# Nanobody mutations against a bacterial response regulatory domain-containing protein

Target, a response regulatory domain-containing protein from Bacteria: MNNKSVLICEDDEGIIDIAQIVLSDKGYSVICLVNSYNIYSVIEAKKPDLLILDLWISGTSGEEITRTLKADSTKKHIPVIIMSAHKNGPAIAREAGAEGFLRKPFDINELEEIVEQFL

Starting nanobody, numbered sequentially along the chain: QVQLQESGGGLVQAGSSLRLACAATGSIFKNAVMGWYRQAPGKQRGMVAIIKAGGSTNYADSVKGRFTISRDNAKNTVYLQMNSLKPEDTATYYCHARYLDFEGPSNKKIHYWGQGTQVTVSS

Predicted starting complex, target first:
Amino acid sequence: MNNKSVLICEDDEGIIDIAQIVLSDKGYSVICLVNSYNIYSVIEAKKPDLLILDLWISGTSGEEITRTLKADSTKKHIPVIIMSAHKNGPAIAREAGAEGFLRKPFDINELEEIVEQFL
Amino acid sequence: QVQLQESGGGLVQAGSSLRLACAATGSIFKNAVMGWYRQAPGKQRGMVAIIKAGGSTNYADSVKGRFTISRDNAKNTVYLQMNSLKPEDTATYYCHARYLDFEGPSNKKIHYWGQGTQVTVSS
Repeated sequence: MNNKSVLICEDDEGIIDIAQIVLSDKGYSVICLVNSYNIYSVIEAKKPDLLILDLWISGTSGEEITRTLKADSTKKHIPVIIMSAHKNGPAIAREAGAEGFLRKPFDINELEEIVEQFL
Repeated sequence: QVQLQESGGGLVQAGSSLRLACAATGSIFKNAVMGWYRQAPGKQRGMVAIIKAGGSTNYADSVKGRFTISRDNAKNTVYLQMNSLKPEDTATYYCHARYLDFEGPSNKKIHYWGQGTQVTVSS
């Protein structure tokens, strides 16, 4: 029923597995990247409706990716949620221009609530 | 601090159209879910239409095909276009905003309501 897609950039298999289960149950398509080396080409090809980006991952940081997307007039409309355990994560997310923040560890309800705000 | 101010209500004949507007004073959060709710005398307040921060919309069955919610981020305003109005649409219409504030140690649900605008549809 749902034709919306979510791109998750995260290398933790447990987080990926939980996110796939929860979001697929809601009818979303889930695209998973375990690093960010090709993230811009994947965004261009797959045109995701929402991004969930770990702050610290191999390749470009979630902070830098967010700043790049929000500076691009053709991609700044895509909502970005930053994911992190870092105590400064919320401030980093806000200053980078992310629309949301998900603190690790999170429960299933927190993931559902923040995705449903945007989709 | 956000305040919501509705306008565009009034008394109209059945079959007419109205456009409600809800302007946010102060800063509007582009991250908010915006919506219109209505309450007739003796009824509970019910959802009419919502528009999510990413643009997805959802409507009550009773208004599908007749009402359209939209958002103008440049004006910090959400609209409800109401076509083919019926006497059953008579109610006070309330603007509503909801968002998750992530400034603190955990996300906090924030809700704002407008004061309401009366729509009366006569036969």

Nothing here is measured; all structures and outcomes are computed predictions.

## Round 1: K52D

K52D, in CDR2, is computed to be unfavorable relative to the starting nanobody, which is the first template. The lysine lies against target E116 and L119 and donates a hydrogen bond to the backbone of E116. With aspartate in its place, the nanobody has no reliably predicted position on the target.

Aspartate is much shorter, cannot donate that bond and would bring a negative charge toward a glutamate. Any of these could account for the loss. The template keeps K52.

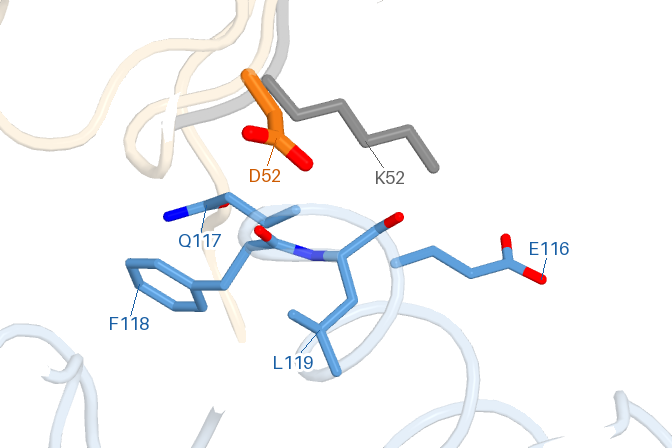
K52D laid onto the template's pose beside target E116, Q117, F118 and L119, with the old side chain in gray, the new one in orange and target residues in blue. Here and below, any dashes link polar atoms that lie close in one sampled model; the text goes by what most predictions agree on, which may be fewer bonds.

## Round 2: N107T

The CDR3 mutation N107T is computed to be favorable. The asparagine forms a hydrogen bond with the backbone of target F101, whereas the threonine makes no persistent contact with the target.

The contacts do not explain the gain. A β-branched residue may suit the conformation of the loop, but that is conjecture. The hydrogen bond, at least, appears dispensable, and N107T enters the template.

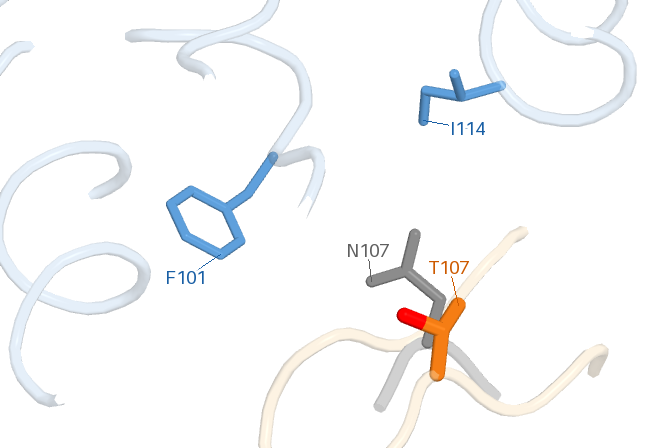
N107T, shown with target F101 and I114.

## Round 3: A53W

For A53W, in CDR2, the computed effect is strongly unfavorable. The alanine rests against target F118 while its backbone forms a hydrogen bond with the backbone of target Q117. The tryptophan variant yields no dependable binding geometry.

A bond between two backbones holds the chains close together, which can leave little space for a side chain. A methyl group fits here, and a bulky indole probably pushes the chains apart. The template is unchanged.

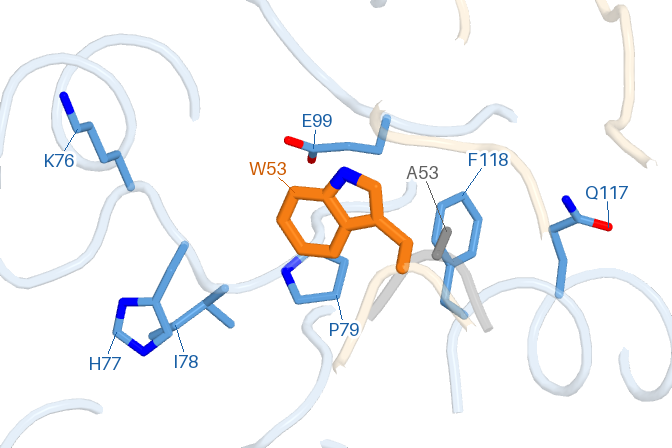
A53W among target residues including K76, H77, P79, Q117 and F118.

## Round 4: F102S

F102S, in CDR3, is computed to be highly unfavorable. In the template, the phenylalanine ring lies on target G100 and F101. Once it becomes serine, the arrangement of the complex is uncertain.

Glycine has no side chain, so target G100 offers a patch of backbone that a flat ring can cover. A small, polar serine would likely leave that patch bare. Binder F102 stays.

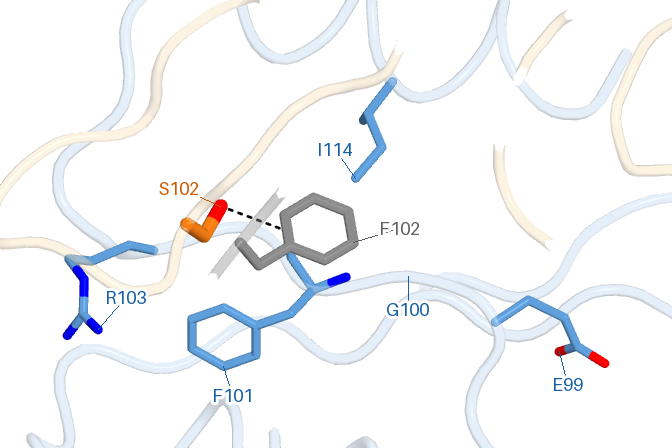
F102S, with target E99, G100, F101, R103 and I114.

## Round 5: F102P

Proline at the same position, F102P, is also computed to be unfavorable by a wide margin. The mutation removes the ring that covers target G100 and F101, and the prediction settles on no clear placement of the nanobody.

Proline is nonpolar, but its small ring has neither the reach nor the flat face of phenylalanine, and it restricts the backbone. Together with the serine result, this suggests a need for a large nonpolar surface here. The mutation is dropped.

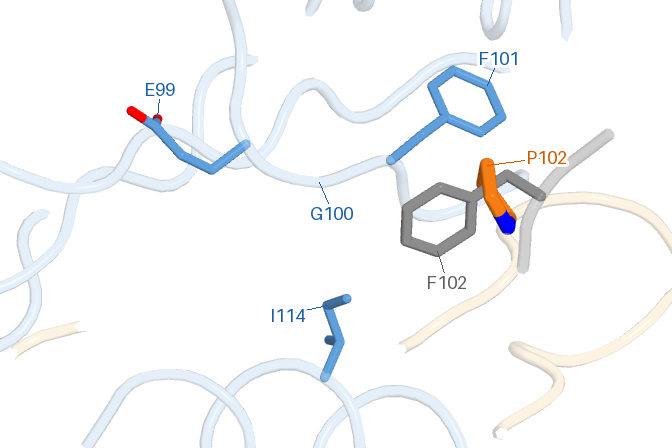
F102P overlaid on the template's pose, next to target E99, G100, F101 and I114.

## Round 6: E103D+S106D

The CDR3 pair E103D+S106D is computed to be favorable. Binder D103 keeps both the packing and the salt bridge that the longer glutamate makes with target R94. Binder S106 has no lasting contact, while D106 just grazes target R103. Elsewhere in the loop, F102 gains contact with target R94, and the backbone of P105 forms a hydrogen bond to target R103.

An acidic loop plausibly suits a surface bearing these two arginines, and the shorter side chain at position 103 may draw the loop closer. Neither mutation is tested alone, so the credit cannot be divided. Both are carried forward.

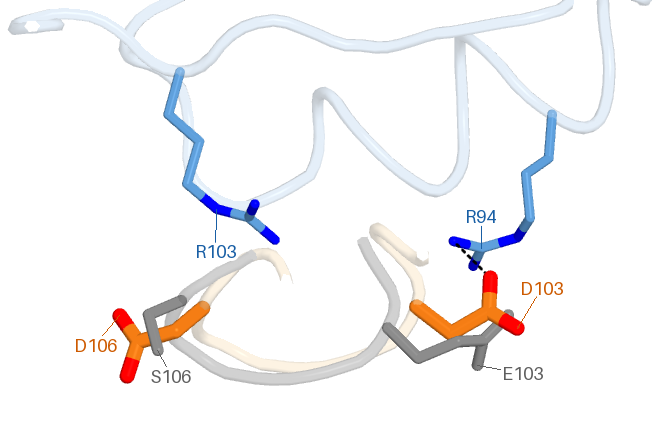
E103D+S106D, shown with target R94 and R103.

## Round 7: K109Y

A strongly unfavorable effect is computed for K109Y, in CDR3. The template's lysine forms a salt bridge with target E113, and the tyrosine variant cannot be placed on the target with any certainty.

Tyrosine can donate a hydrogen bond, but it offers no positive charge and is bulkier and less flexible. Loss of the ion pair is the simplest reading, although a poor fit of the ring may contribute. The template retains K109.

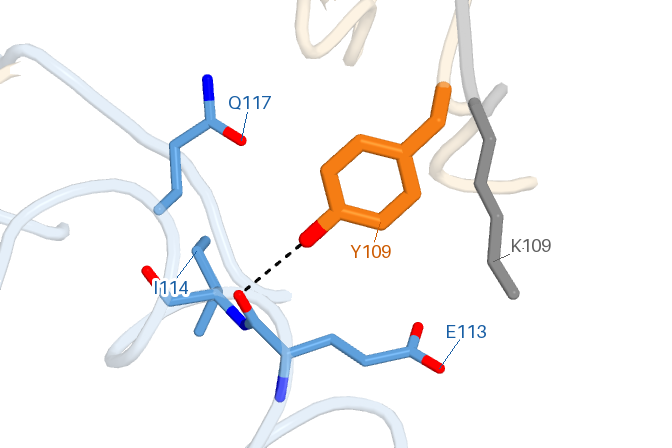
K109Y beside target E113, I114 and Q117.

## Round 8: F102D+D103E

Together, the CDR3 mutations F102D+D103E are computed to be very unfavorable. In the current template, binder F102 contacts target P90, R94, G100 and F101, and binder D103 lies against target R94 in a salt bridge. No trustworthy interface emerges for the variant.

Glutamate at position 103 pairs with the same arginine in earlier templates, so suspicion falls mainly on the charge introduced into the ring's site. That reading agrees with rounds 4 and 5, though this round does not separate the two mutations. Neither is kept.

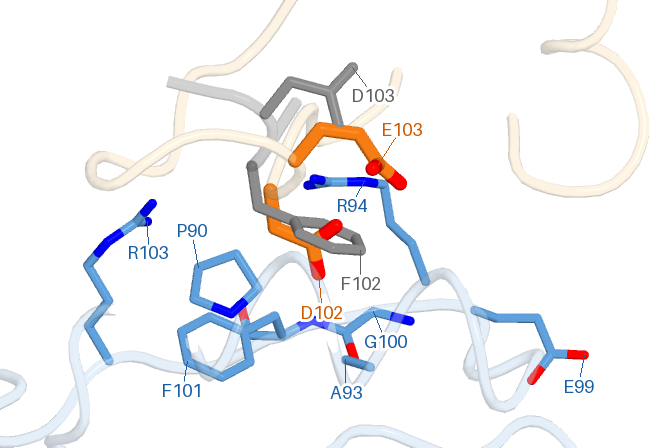
F102D+D103E laid onto the template's pose, with target residues including P90, A93, R94, G100 and F101.

## Round 9: N31H+F102H

N31H+F102H, which alters CDR1 and CDR3, is computed to be strongly unfavorable. Binder N31 sits against target E99 and F118, with its backbone hydrogen-bonded to target Q117. Binder F102 occupies the site formed by target P90, R94, G100 and F101. With both histidines present, the binding mode is unresolved.

Histidine is aromatic but smaller and more polar than phenylalanine, so a ring alone may not be enough at position 102. The histidine at position 31 could also crowd its neighbors, and the blame cannot be assigned to either one. The template stands.

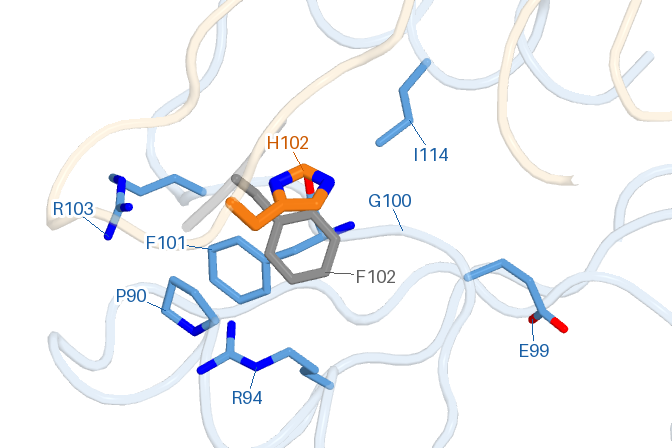
The F102H mutation, with target residues including P90, R94, G100 and F101.

## Round 10: L100D

In CDR3, L100D is computed to be highly unfavorable. The leucine side chain leans on E113 and I114 of a target helix, and its backbone forms a hydrogen bond to target Q117. The aspartate variant lacks a well-defined bound position.

Aspartate offers little nonpolar surface to target I114 and would place a negative charge near target E113. Lost packing and repulsion probably both contribute. The mutation is not adopted.

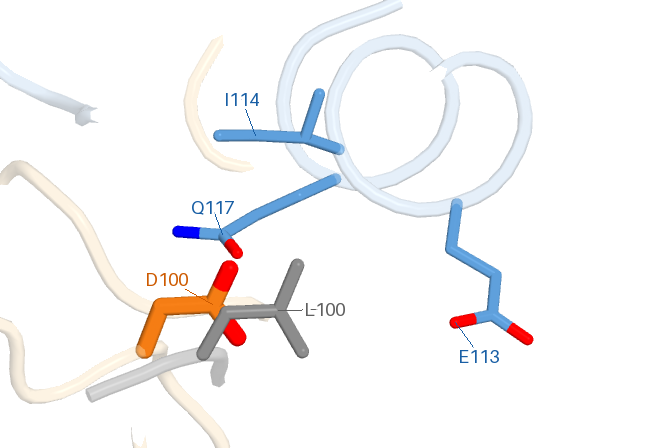
L100D, shown with target E113, I114 and Q117.

## Round 11: L100E+P105K

The computed outcome of L100E+P105K, both in CDR3, is unfavorable by a large margin. Binder E100 preserves the leucine's contact with target I114 and its backbone bond to target Q117, but packing against target E113 gives way to a close approach of like charges. Binder K105 keeps the backbone bond that proline makes to target R103.

New contacts also appear: binder K52 bonds to the backbone of target L119, binder D101 forms a salt bridge with target R94, and binder F102 reaches target A93. These evidently do not compensate. Repulsion from target E113 would fit round 10, but replacing a rigid proline with a lysine near an arginine may also carry a cost. Both mutations are discarded.

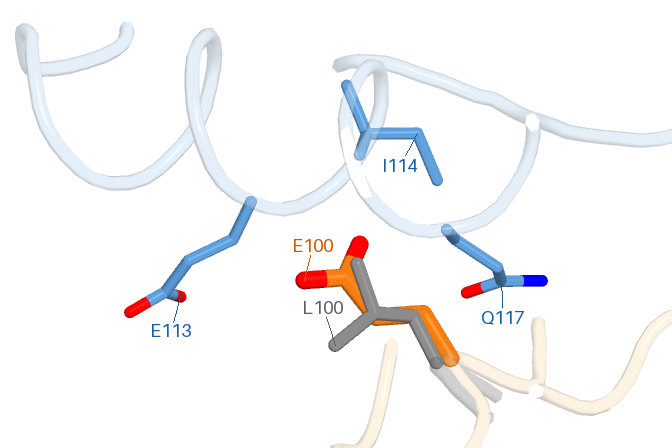
The L100E mutation beside target E113, I114 and Q117.

## Round 12: Y99F

Y99F removes a hydroxyl group from CDR3 and is computed to be unfavorable. Tyrosine and phenylalanine each make only glancing contact with target Q117, and binder L100 even gains packing against that residue.

These contacts give no reason for the decline. The hydroxyl may matter for solvation or for the structure of the nanobody's own loop. The template does not change.

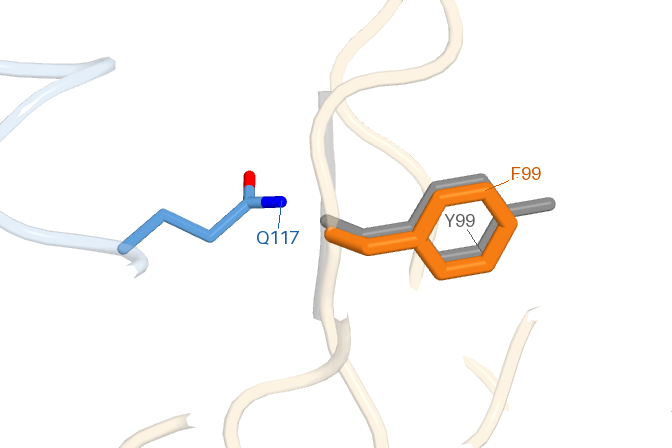
Y99F, with target Q117.

## Round 13: L100I

The CDR3 mutation L100I is computed to be favorable. Like leucine, isoleucine rests on target E113 and I114 and holds the backbone hydrogen bond to target Q117. The differences lie further along the loop, where binder F102 gains contact with target A93 and the backbones of binder F102 and D103 both bond to target R94.

Unlike the acidic residues tried here, isoleucine keeps the position hydrophobic. Its β-branch may also steer the backbone so that the following residues sit better on the target. L100I joins the template.

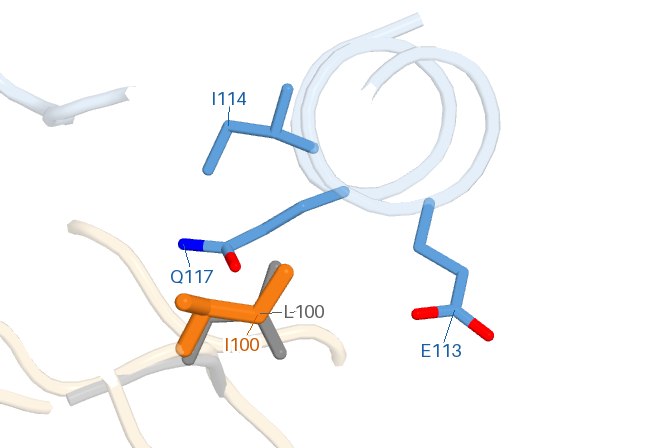
L100I next to target E113, I114 and Q117.

## Round 14: Y99K

A favorable effect is computed for Y99K, in CDR3. Lysine, like the tyrosine it replaces, only brushes target Q117. In the other loops, binder N31 gains a hydrogen bond to the backbone of target E99, and binder K52 comes to rest against target Q117.

The benefit looks indirect. With lysine ahead of tyrosine and phenylalanine behind it, the position may prefer a polar side chain. A positive charge could also complement the acidic helix that carries target E113 and E116. Y99K is carried forward.

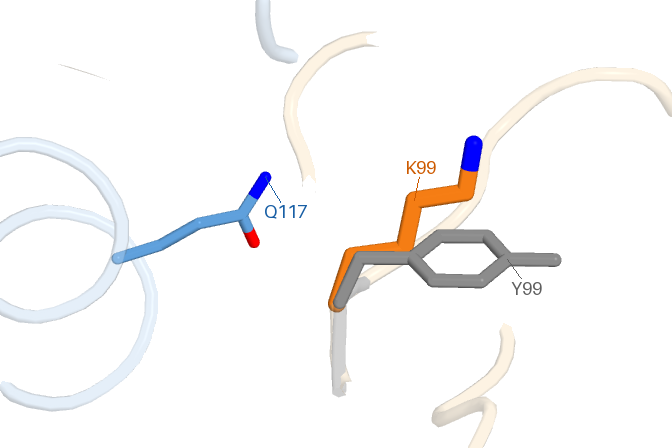
Y99K, shown with target Q117.

## Round 15: I100N+G104E

I100N+G104E, both in CDR3, is computed to be strongly unfavorable. In the template, I100 contacts target E113 and I114 and bonds through its backbone to target Q117, while binder G104 skims target P90 and R94. The variant has no reliable predicted interface.

Asparagine would weaken the hydrophobic contact even without adding a charge. Glutamate adds bulk where glycine may allow a tight turn or a close approach. Either could be responsible, and neither enters the template.

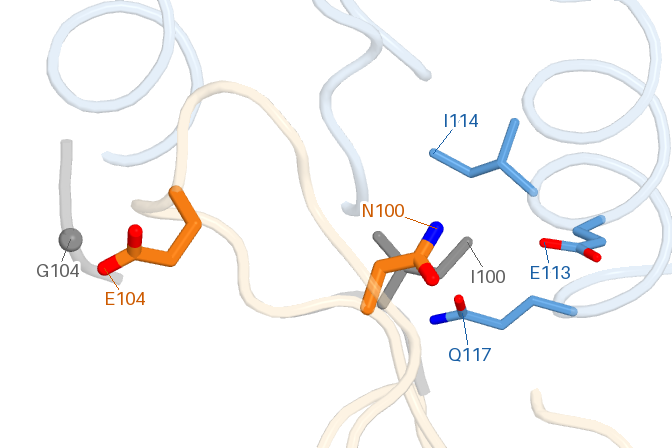
I100N+G104E, with target E113, I114 and Q117.

## Final design

The best design is the template from round 14, carrying Y99K+L100I+E103D+S106D+N107T. It is computed to be far more favorable than the starting nanobody, and its interface is predicted with confidence.

Final sequence: QVQLQESGGGLVQAGSSLRLACAATGSIFKNAVMGWYRQAPGKQRGMVAIIKAGGSTNYADSVKGRFTISRDNAKNTVYLQMNSLKPEDTATYYCHARKIDFDGPDTKKIHYWGQGTQVTVSS

All five mutations lie in CDR3. In this complex, binder D106 forms a salt bridge with target R103. Binder D103 holds target R94 through a backbone hydrogen bond, and its earlier salt bridge is no longer seen.

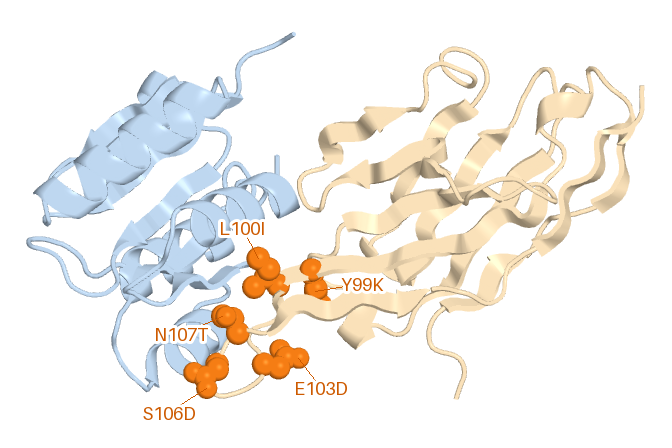
The whole final complex, with the target in pale blue, the nanobody in pale orange and the side chains that differ from the start as orange spheres.

## What this target wants from a binder

The predictions favor two hydrophobic anchors in CDR3. One is phenylalanine at binder position 102, lying across target P90, A93, R94 and the stretch from E99 to F101. The other is an aliphatic residue at position 100, against target E113 and I114, with isoleucine preferred to leucine.

Around these anchors, the favored designs match the target's local charge. Binder K52 and K109 face the acidic helix bearing target E116 and E113, while aspartates at positions 103 and 106, introduced as a pair, sit by target R94 and R103. Backbone hydrogen bonds tie binder N31, A53 and I100 to target Q117, and binder G54 to target F118, a close approach that appears to need a small side chain at position 53. Lysine at position 99 and threonine at 107 are favored despite little direct contact.

The predictions argue against bulk at binder position 53, against trading K52 for an acid or K109 for an aromatic ring, and against phenylalanine at 99. Most consistently, they disfavor every tested variant that replaces F102 or puts an acidic or polar side chain at position 100.